# A minibinder for a DUF3823 domain-containing protein from Bacteroidota

Target sequence: MKKKHIQIYALLILLFALTGSCKKEAGEGGNASIKGKIWVKDYNPNFTVLNGEYPGADEDVYIIYGDDISYGDRLRASPDGSFEFKYLRKGKYTVYVYSKDSTLTSPSLTTSVQVEASVSKNKETVDVGTIEIFE

Starting binder: SKEMEELEKLAEEFFDLISTDPEKGVKLLKEIHKKFPKHPVVIMLLEFYMRVRAKQEDEGYTEEEFKEDLEKYRKAVKKKFKELKQQ

Predicted starting complex, target first:
Amino acid sequence: MKKKHIQIYALLILLFALTGSCKKEAGEGGNASIKGKIWVKDYNPNFTVLNGEYPGADEDVYIIYGDDISYGDRLRASPDGSFEFKYLRKGKYTVYVYSKDSTLTSPSLTTSVQVEASVSKNKETVDVGTIEIFE
Amino acid sequence: SKEMEELEKLAEEFFDLISTDPEKGVKLLKEIHKKFPKHPVVIMLLEFYMRVRAKQEDEGYTEEEFKEDLEKYRKAVKKKFKELKQQ
Repeated sequence: MKKKHIQIYALLILLFALTGSCKKEAGEGGNASIKGKIWVKDYNPNFTVLNGEYPGADEDVYIIYGDDISYGDRLRASPDGSFEFKYLRKGKYTVYVYSKDSTLTSPSLTTSVQVEASVSKNKETVDVGTIEIFE
Repeated sequence: SKEMEELEKLAEEFFDLISTDPEKGVKLLKEIHKKFPKHPVVIMLLEFYMRVRAKQEDEGYTEEEFKEDLEKYRKAVKKKFKELKQQ
């Protein structure tokens, strides 16, 4: 039995490893963006009366890179409620903003409103739309 | 259930570790999340950690405030387990 068969398998495995080494790494260092807007609905404490609605000016907006358990970046929304995370690589992201908990069950009486976004192309701008929160 | 009892023990261990050995606490939280990714209690633990991290980046967050937040979430998690056991 010739040793060429063993070497061929090793070479094929190495080739597959090289072709499979392309990873999607969410995070900074790219040229894509994720943008959106924050809209606030201002309710009374019992959530029975809407006192007003307005843009989420200066709201803290958080982004989680991939499967990380905590945010990688934080910014504040503009006066019109808009936000944009720039210079992102391809990958999966979660954007979240804190809101009052309309169920009134969380320990802080607030919860995170989360939106998933995927960047699949260089120079892509992903618009997650309007993130509605309660205050 | 056996999974709920395991998670209850792990959550208590997390709250004990996160104040005394934060690096080990974070490692444990990652393991808990991997094992029980959608459990309501795990979502509460992640919220606690992310909120505290954000506050620690801000000026004026004290060790006393951290201990208050930690005990607030520990109590809430215990209450959540009671509720789940009664369903």

The structures and binding outcomes here all came from prediction, and none was measured.

## The two flanks of the site

We begin with two substitutions made together in the binder, His33 to Lys and Arg51 to Met. Predicted binding was better than that of the starting design. His33, in helix 2, had only grazed the target's Ile69, whereas the longer lysine hydrogen-bonded to the backbone of Asp67 and Asp68, an acidic stretch that should suit a positive charge.

In helix 3, Met51 gave up arginine's packing on the target's Tyr98 and its hydrogen bond to Thr110. Meanwhile, the binder's Glu47 gained a bond to the backbone of the target's Ser112. We cannot credit either substitution alone, and both went into the new parent.

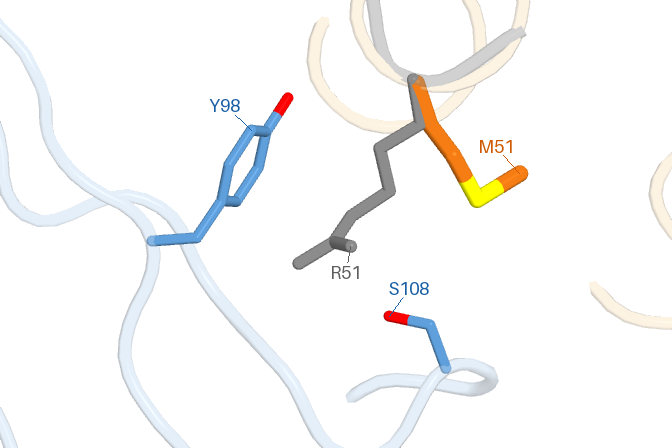
Arg51 to Met near the target's Tyr98 and Ser108, with the old side chain gray, the new one orange and target residues blue. Dashes in these pictures mark polar contacts in a single prediction; some don't hold up in repeat predictions, and the text doesn't count them.

Changing Tyr73 to Trp, in the binder's helix 4, yielded a tighter binder in the prediction. Tyrosine had packed on the target's Pro107 and hydrogen-bonded to Ser108, and tryptophan kept only the packing. Its broader ring may cover the proline better, though the contacts alone did not explain the gain. Trp73 was carried forward.

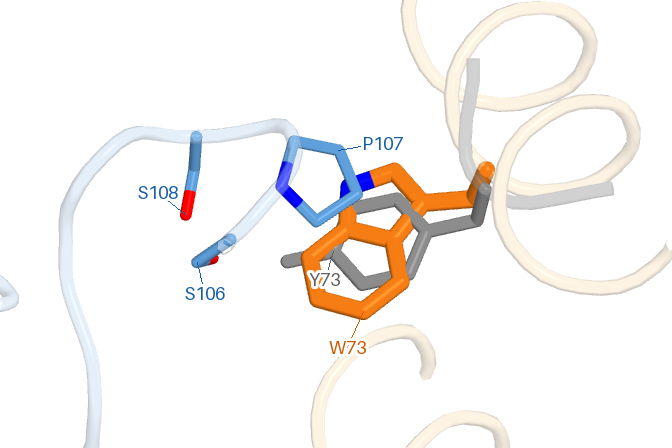
Tyr73 to Trp beside the target's Ser106, Pro107 and Ser108.

Next came Val26 to Ile with Met50 to Phe, and predicted binding fell sharply. In the parent, Val26 had lightly touched the target's Ile69, and Met50 had rested on Tyr96. This variant could not be placed reliably on the target. A rigid ring may not fit where flexible methionine did, but the pair left the cause open. The parent stayed.

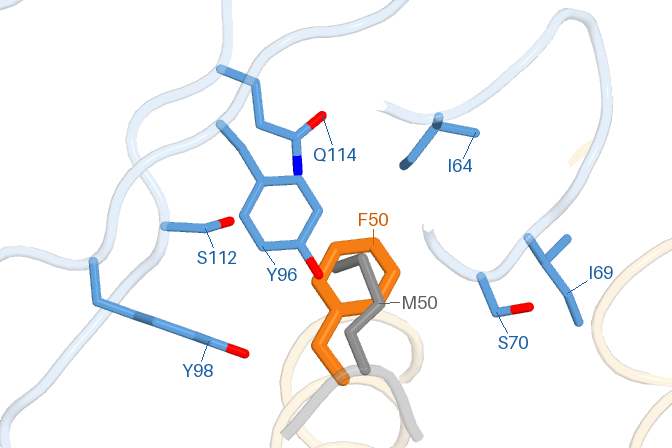
Met50 to Phe among target residues including Ile69, Ser70, Tyr96 and Tyr98.

The Ala76 to Val variant was predicted to bind less tightly than the parent. Both side chains packed against the target's Pro107, so valine's branches brought no new partner and perhaps crowded this part of helix 4. Alanine was kept.

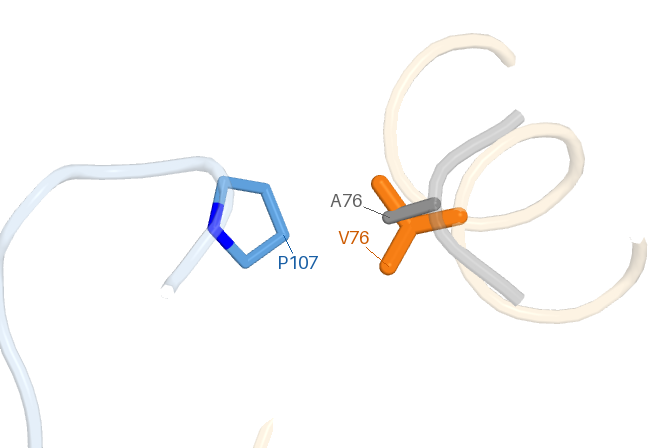
Ala76 to Val beside the target's Pro107.

## Along helix 3

Compared with the parent, Glu47 to Gln bound far worse in the model. Glutamate had hydrogen-bonded to both the backbone and the side chain of Ser112, on a target strand. Glutamine, similar in shape but neutral, bonded to Thr111 instead. That suggested the carboxylate itself mattered, and the substitution was dropped.

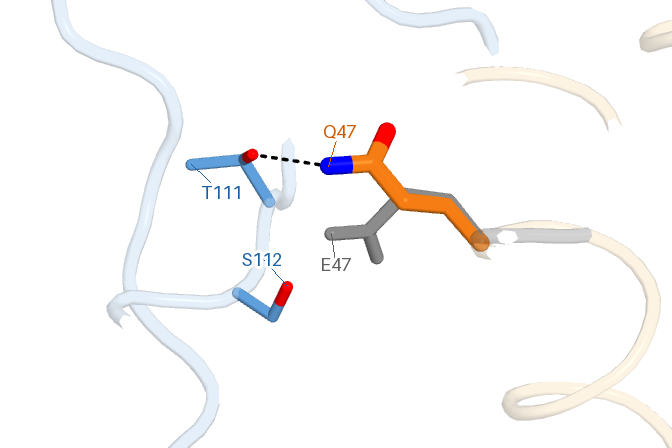
Glu47 to Gln near the target's Thr111 and Ser112.

For Ala54 to Ile together with Glu57 to Tyr, the computed result was a loss relative to the parent. Ile54 extended alanine's packing on the target's Tyr62 to Tyr71 and Tyr98. Tyr57 lay against Leu15, Tyr71 and Arg74, but lacked glutamate's hydrogen bond to Tyr71 and salt bridge with Arg74. The added packing may not have repaid those polar losses, although neither substitution was tested alone. Neither was kept.

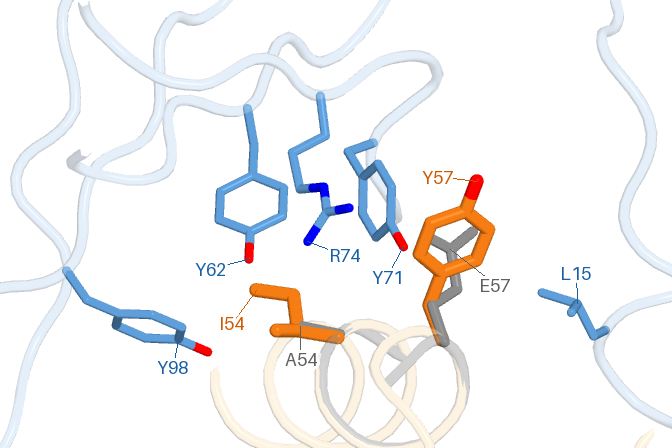
Ala54 to Ile and Glu57 to Tyr with the target's Leu15, Tyr62, Tyr71, Arg74 and Tyr98.

After Arg53 to Gly, predicted binding was far weaker than the parent's. Arginine had only brushed the target's Ser70 and Tyr71, yet without it no dependable complex emerged. Those light contacts hardly explained such a drop. Glycine may also have loosened helix 3, and Arg53 remained.

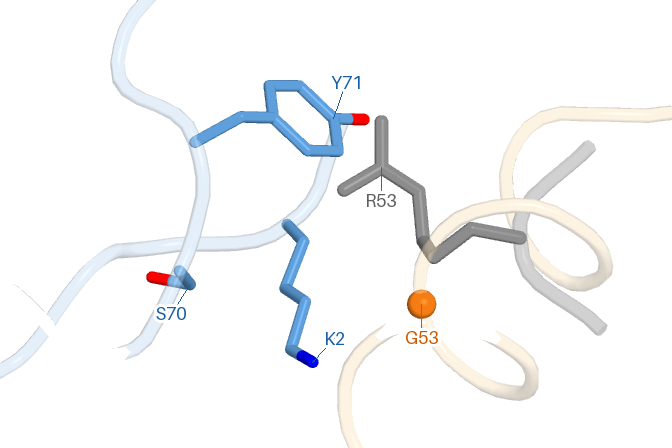
Arg53 to Gly with the target's Lys2, Ser70 and Tyr71.

Glu47 to Ser yielded a much looser binder in the prediction. The model found no convincing arrangement, so there were no new contacts to read. Serine can form hydrogen bonds, but it is uncharged and was probably too short to reproduce glutamate's hold on the target's Ser112.

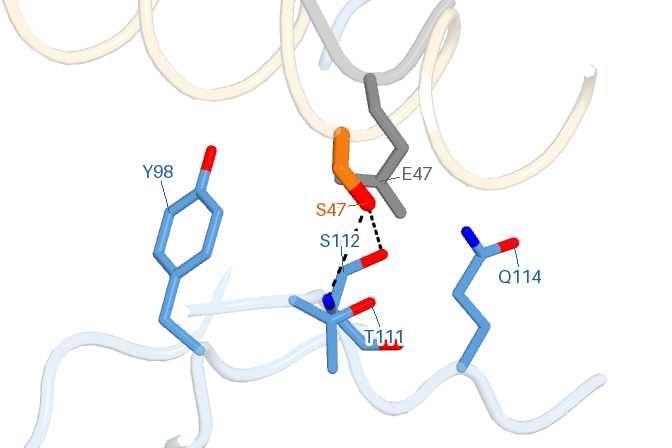
Glu47 to Ser near the target's Tyr98, Thr111, Ser112 and Gln114.

With Glu47 to Lys, computed binding went down steeply. Lysine had ample reach but the opposite charge, and it donates hydrogen bonds where glutamate accepts them. Like glutamine, it bonded to the target's Thr111 in place of Ser112.

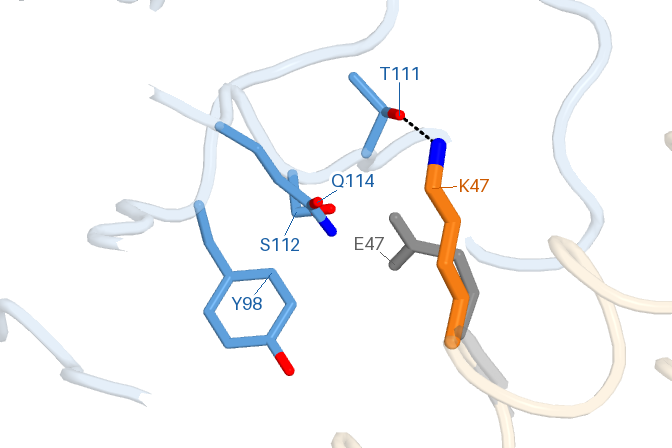
Glu47 to Lys near the target's Tyr98, Thr111, Ser112 and Gln114.

The Glu47 to His variant was expected to bind far less tightly than the parent. Its ring leaned on the target's Thr111, and the bonds to Ser112 were gone. Taken together, these replacements suggested that the site needed a carboxylate at glutamate's reach. Glu47 stayed.

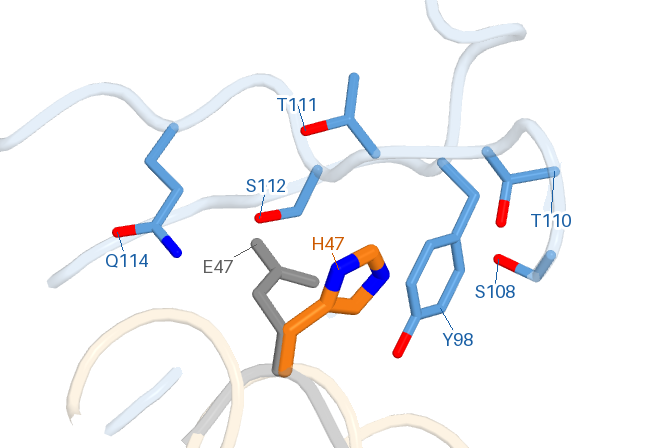
Glu47 to His near target residues including Tyr98, Thr111 and Ser112.

## Around the target's Pro107 and Ile69 loops

Against the parent, Ala76 to Leu bound far worse in the model. Leucine packed on the target's Pro107 as alanine had, but elsewhere the binder's Lys33 and Glu47 lost their bonds to the backbone of Asp67 and Ser112, respectively. Extra bulk may have levered the binder away from those anchors, which would fit valine's smaller penalty. Leucine was set aside.

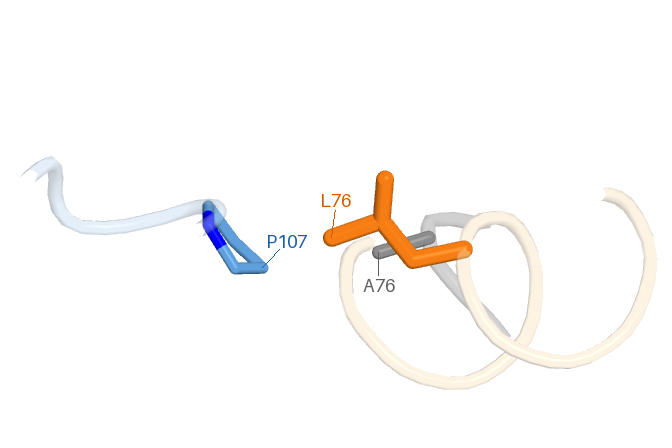
Ala76 to Leu beside the target's Pro107.

When Lys30 to Ala was paired with Lys33 to Tyr, the result was a large predicted loss. Ala30 retained just a trace of lysine's packing on the target's Ile69. Tyr33 packed on that isoleucine, but lost the backbone bonds to Asp67 and Asp68, and the binder shifted position. Removing two positive charges beside an acidic loop plausibly hurt, though we cannot divide the cost between them. Both lysines were retained.

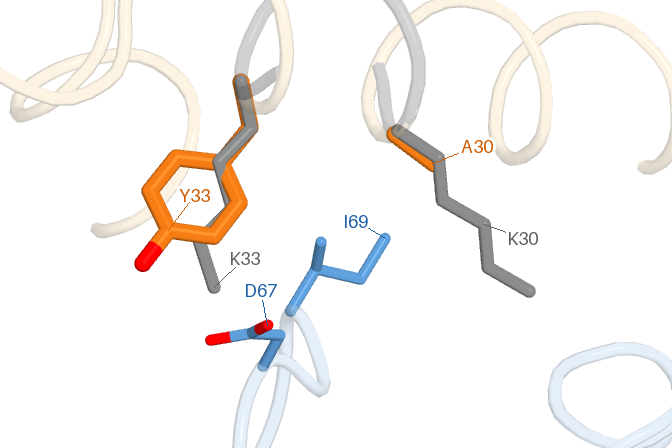
Lys30 to Ala and Lys33 to Tyr near the target's Asp67 and Ile69.

Following Met50 to Asn, predicted binding was better than the parent's. Methionine had packed on the target's Tyr96. Asparagine instead hydrogen-bonded to the backbone of Ile69 and to Ser70, and it also packed on that serine. One turn along the binder's helix, Arg53 and Ala54 gained contacts with the target's Tyr71. A compact amide seemed well matched to the loop's exposed polar groups, and this variant became the parent.

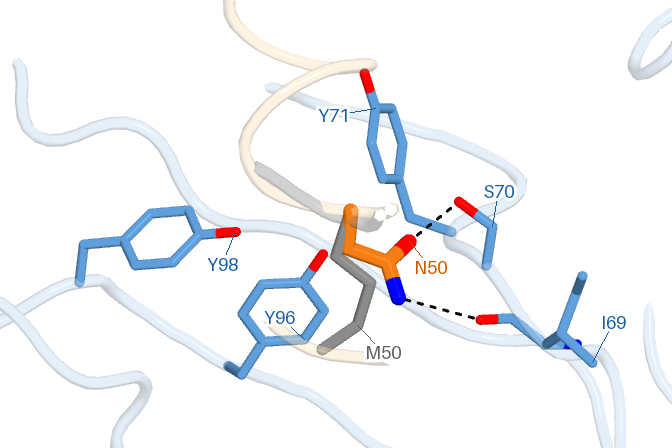
Met50 to Asn with the target's Ile69, Ser70, Tyr71, Tyr96 and Tyr98.

Ala76 to Gly yielded a binder predicted to be about equivalent to this parent. Glycine scarcely reached the target's Pro107, but the binder's Met44 now packed there and Trp73 met Ser108, perhaps making up the difference. Position 76 therefore appeared to tolerate shrinking better than growing. Alanine was kept.

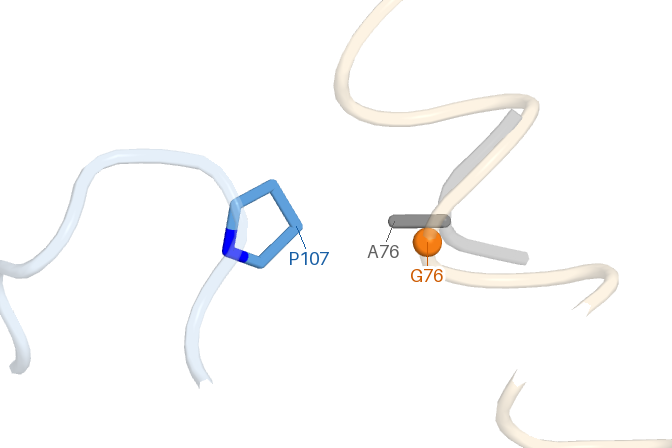
Ala76 to Gly beside the target's Pro107.

With Val26 to Ile on its own, computed binding stayed about level. Valine had skimmed the target's Leu15 and Ile69, while isoleucine skimmed only Ile69, and the binder sat somewhat differently. This pointed to Phe50 as the likelier problem in the earlier pair, although the parent had changed since then. Val26 remained.

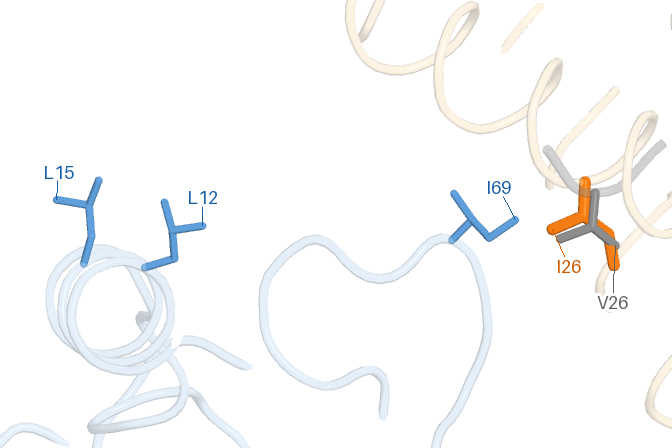
Val26 to Ile near the target's Leu12, Leu15 and Ile69.

The Arg53 to Ile variant was predicted to bind far less tightly than the parent. Arginine had by now packed on the target's Phe16 and Tyr71 and hydrogen-bonded to Ser70 and the Tyr71 backbone. Isoleucine kept only the Tyr71 packing. The binder moved, and its Asn50 traded the bond to Ser70 for one to the Tyr71 backbone. Considered alongside glycine, this suggested a need for arginine's length and polar tip, so Arg53 was kept.

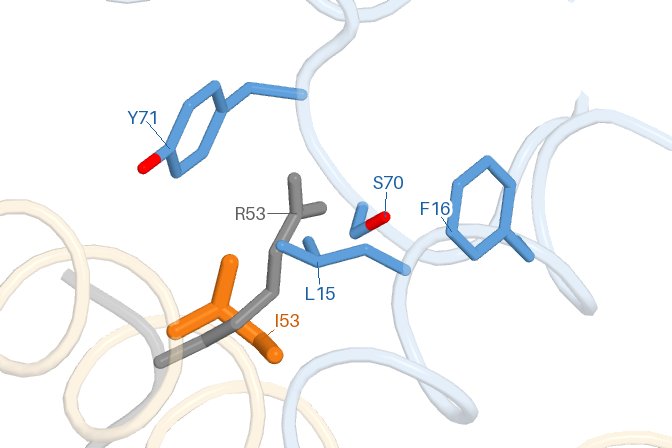
Arg53 to Ile with the target's Leu15, Phe16, Ser70 and Tyr71.

## What the target asks of a binder

The best design carried His33 to Lys, Met50 to Asn, Arg51 to Met and Tyr73 to Trp. It was predicted to bind far better than the starting design, with a confidently modelled interface.

Final binder: SKEMEELEKLAEEFFDLISTDPEKGVKLLKEIKKKFPKHPVVIMLLEFYNMVRAKQEDEGYTEEEFKEDLEKWRKAVKKKFKELKQQ

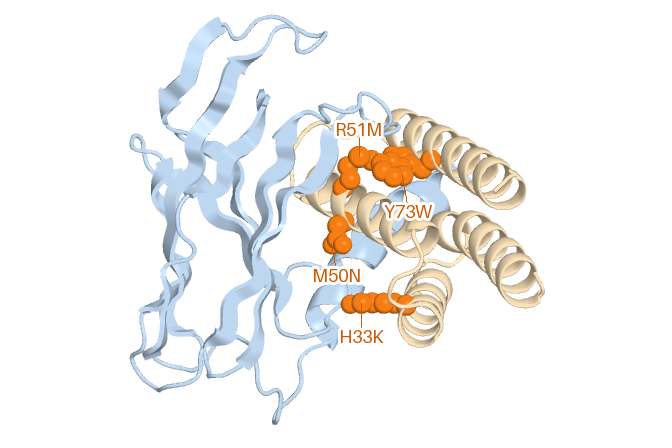
The final complex, with the target pale blue, the binder pale orange and side chains that differ from the start as orange spheres.

The predictions favored a binder that met the target's loop from Asp67 to Tyr71 with hydrogen bonds from Lys33, Asn50 and Arg53, while Leu29, Lys30, Leu46 and Tyr49 packed around the loop's Ile69. They also favored acidic side chains on either side, with Glu47 bonding to the target's Ser112, and Glu57 and Asp58 pairing with its Arg74.

Against the target's Pro107, the preference was for a broad aromatic ring at binder position 73 and a very small residue at 76. The binder's Pro22, Gln56, Tyr61 and Phe66 also packed against the target helix containing Tyr9 and Leu12, though no variant tested those positions.

The predictions argued against replacing Glu47, stripping Arg53 of its reach and polarity, or enlarging Ala76. Trading polar anchors for extra packing at positions 33 and 57 was also disfavored, with the caution that each was tried only as part of a pair.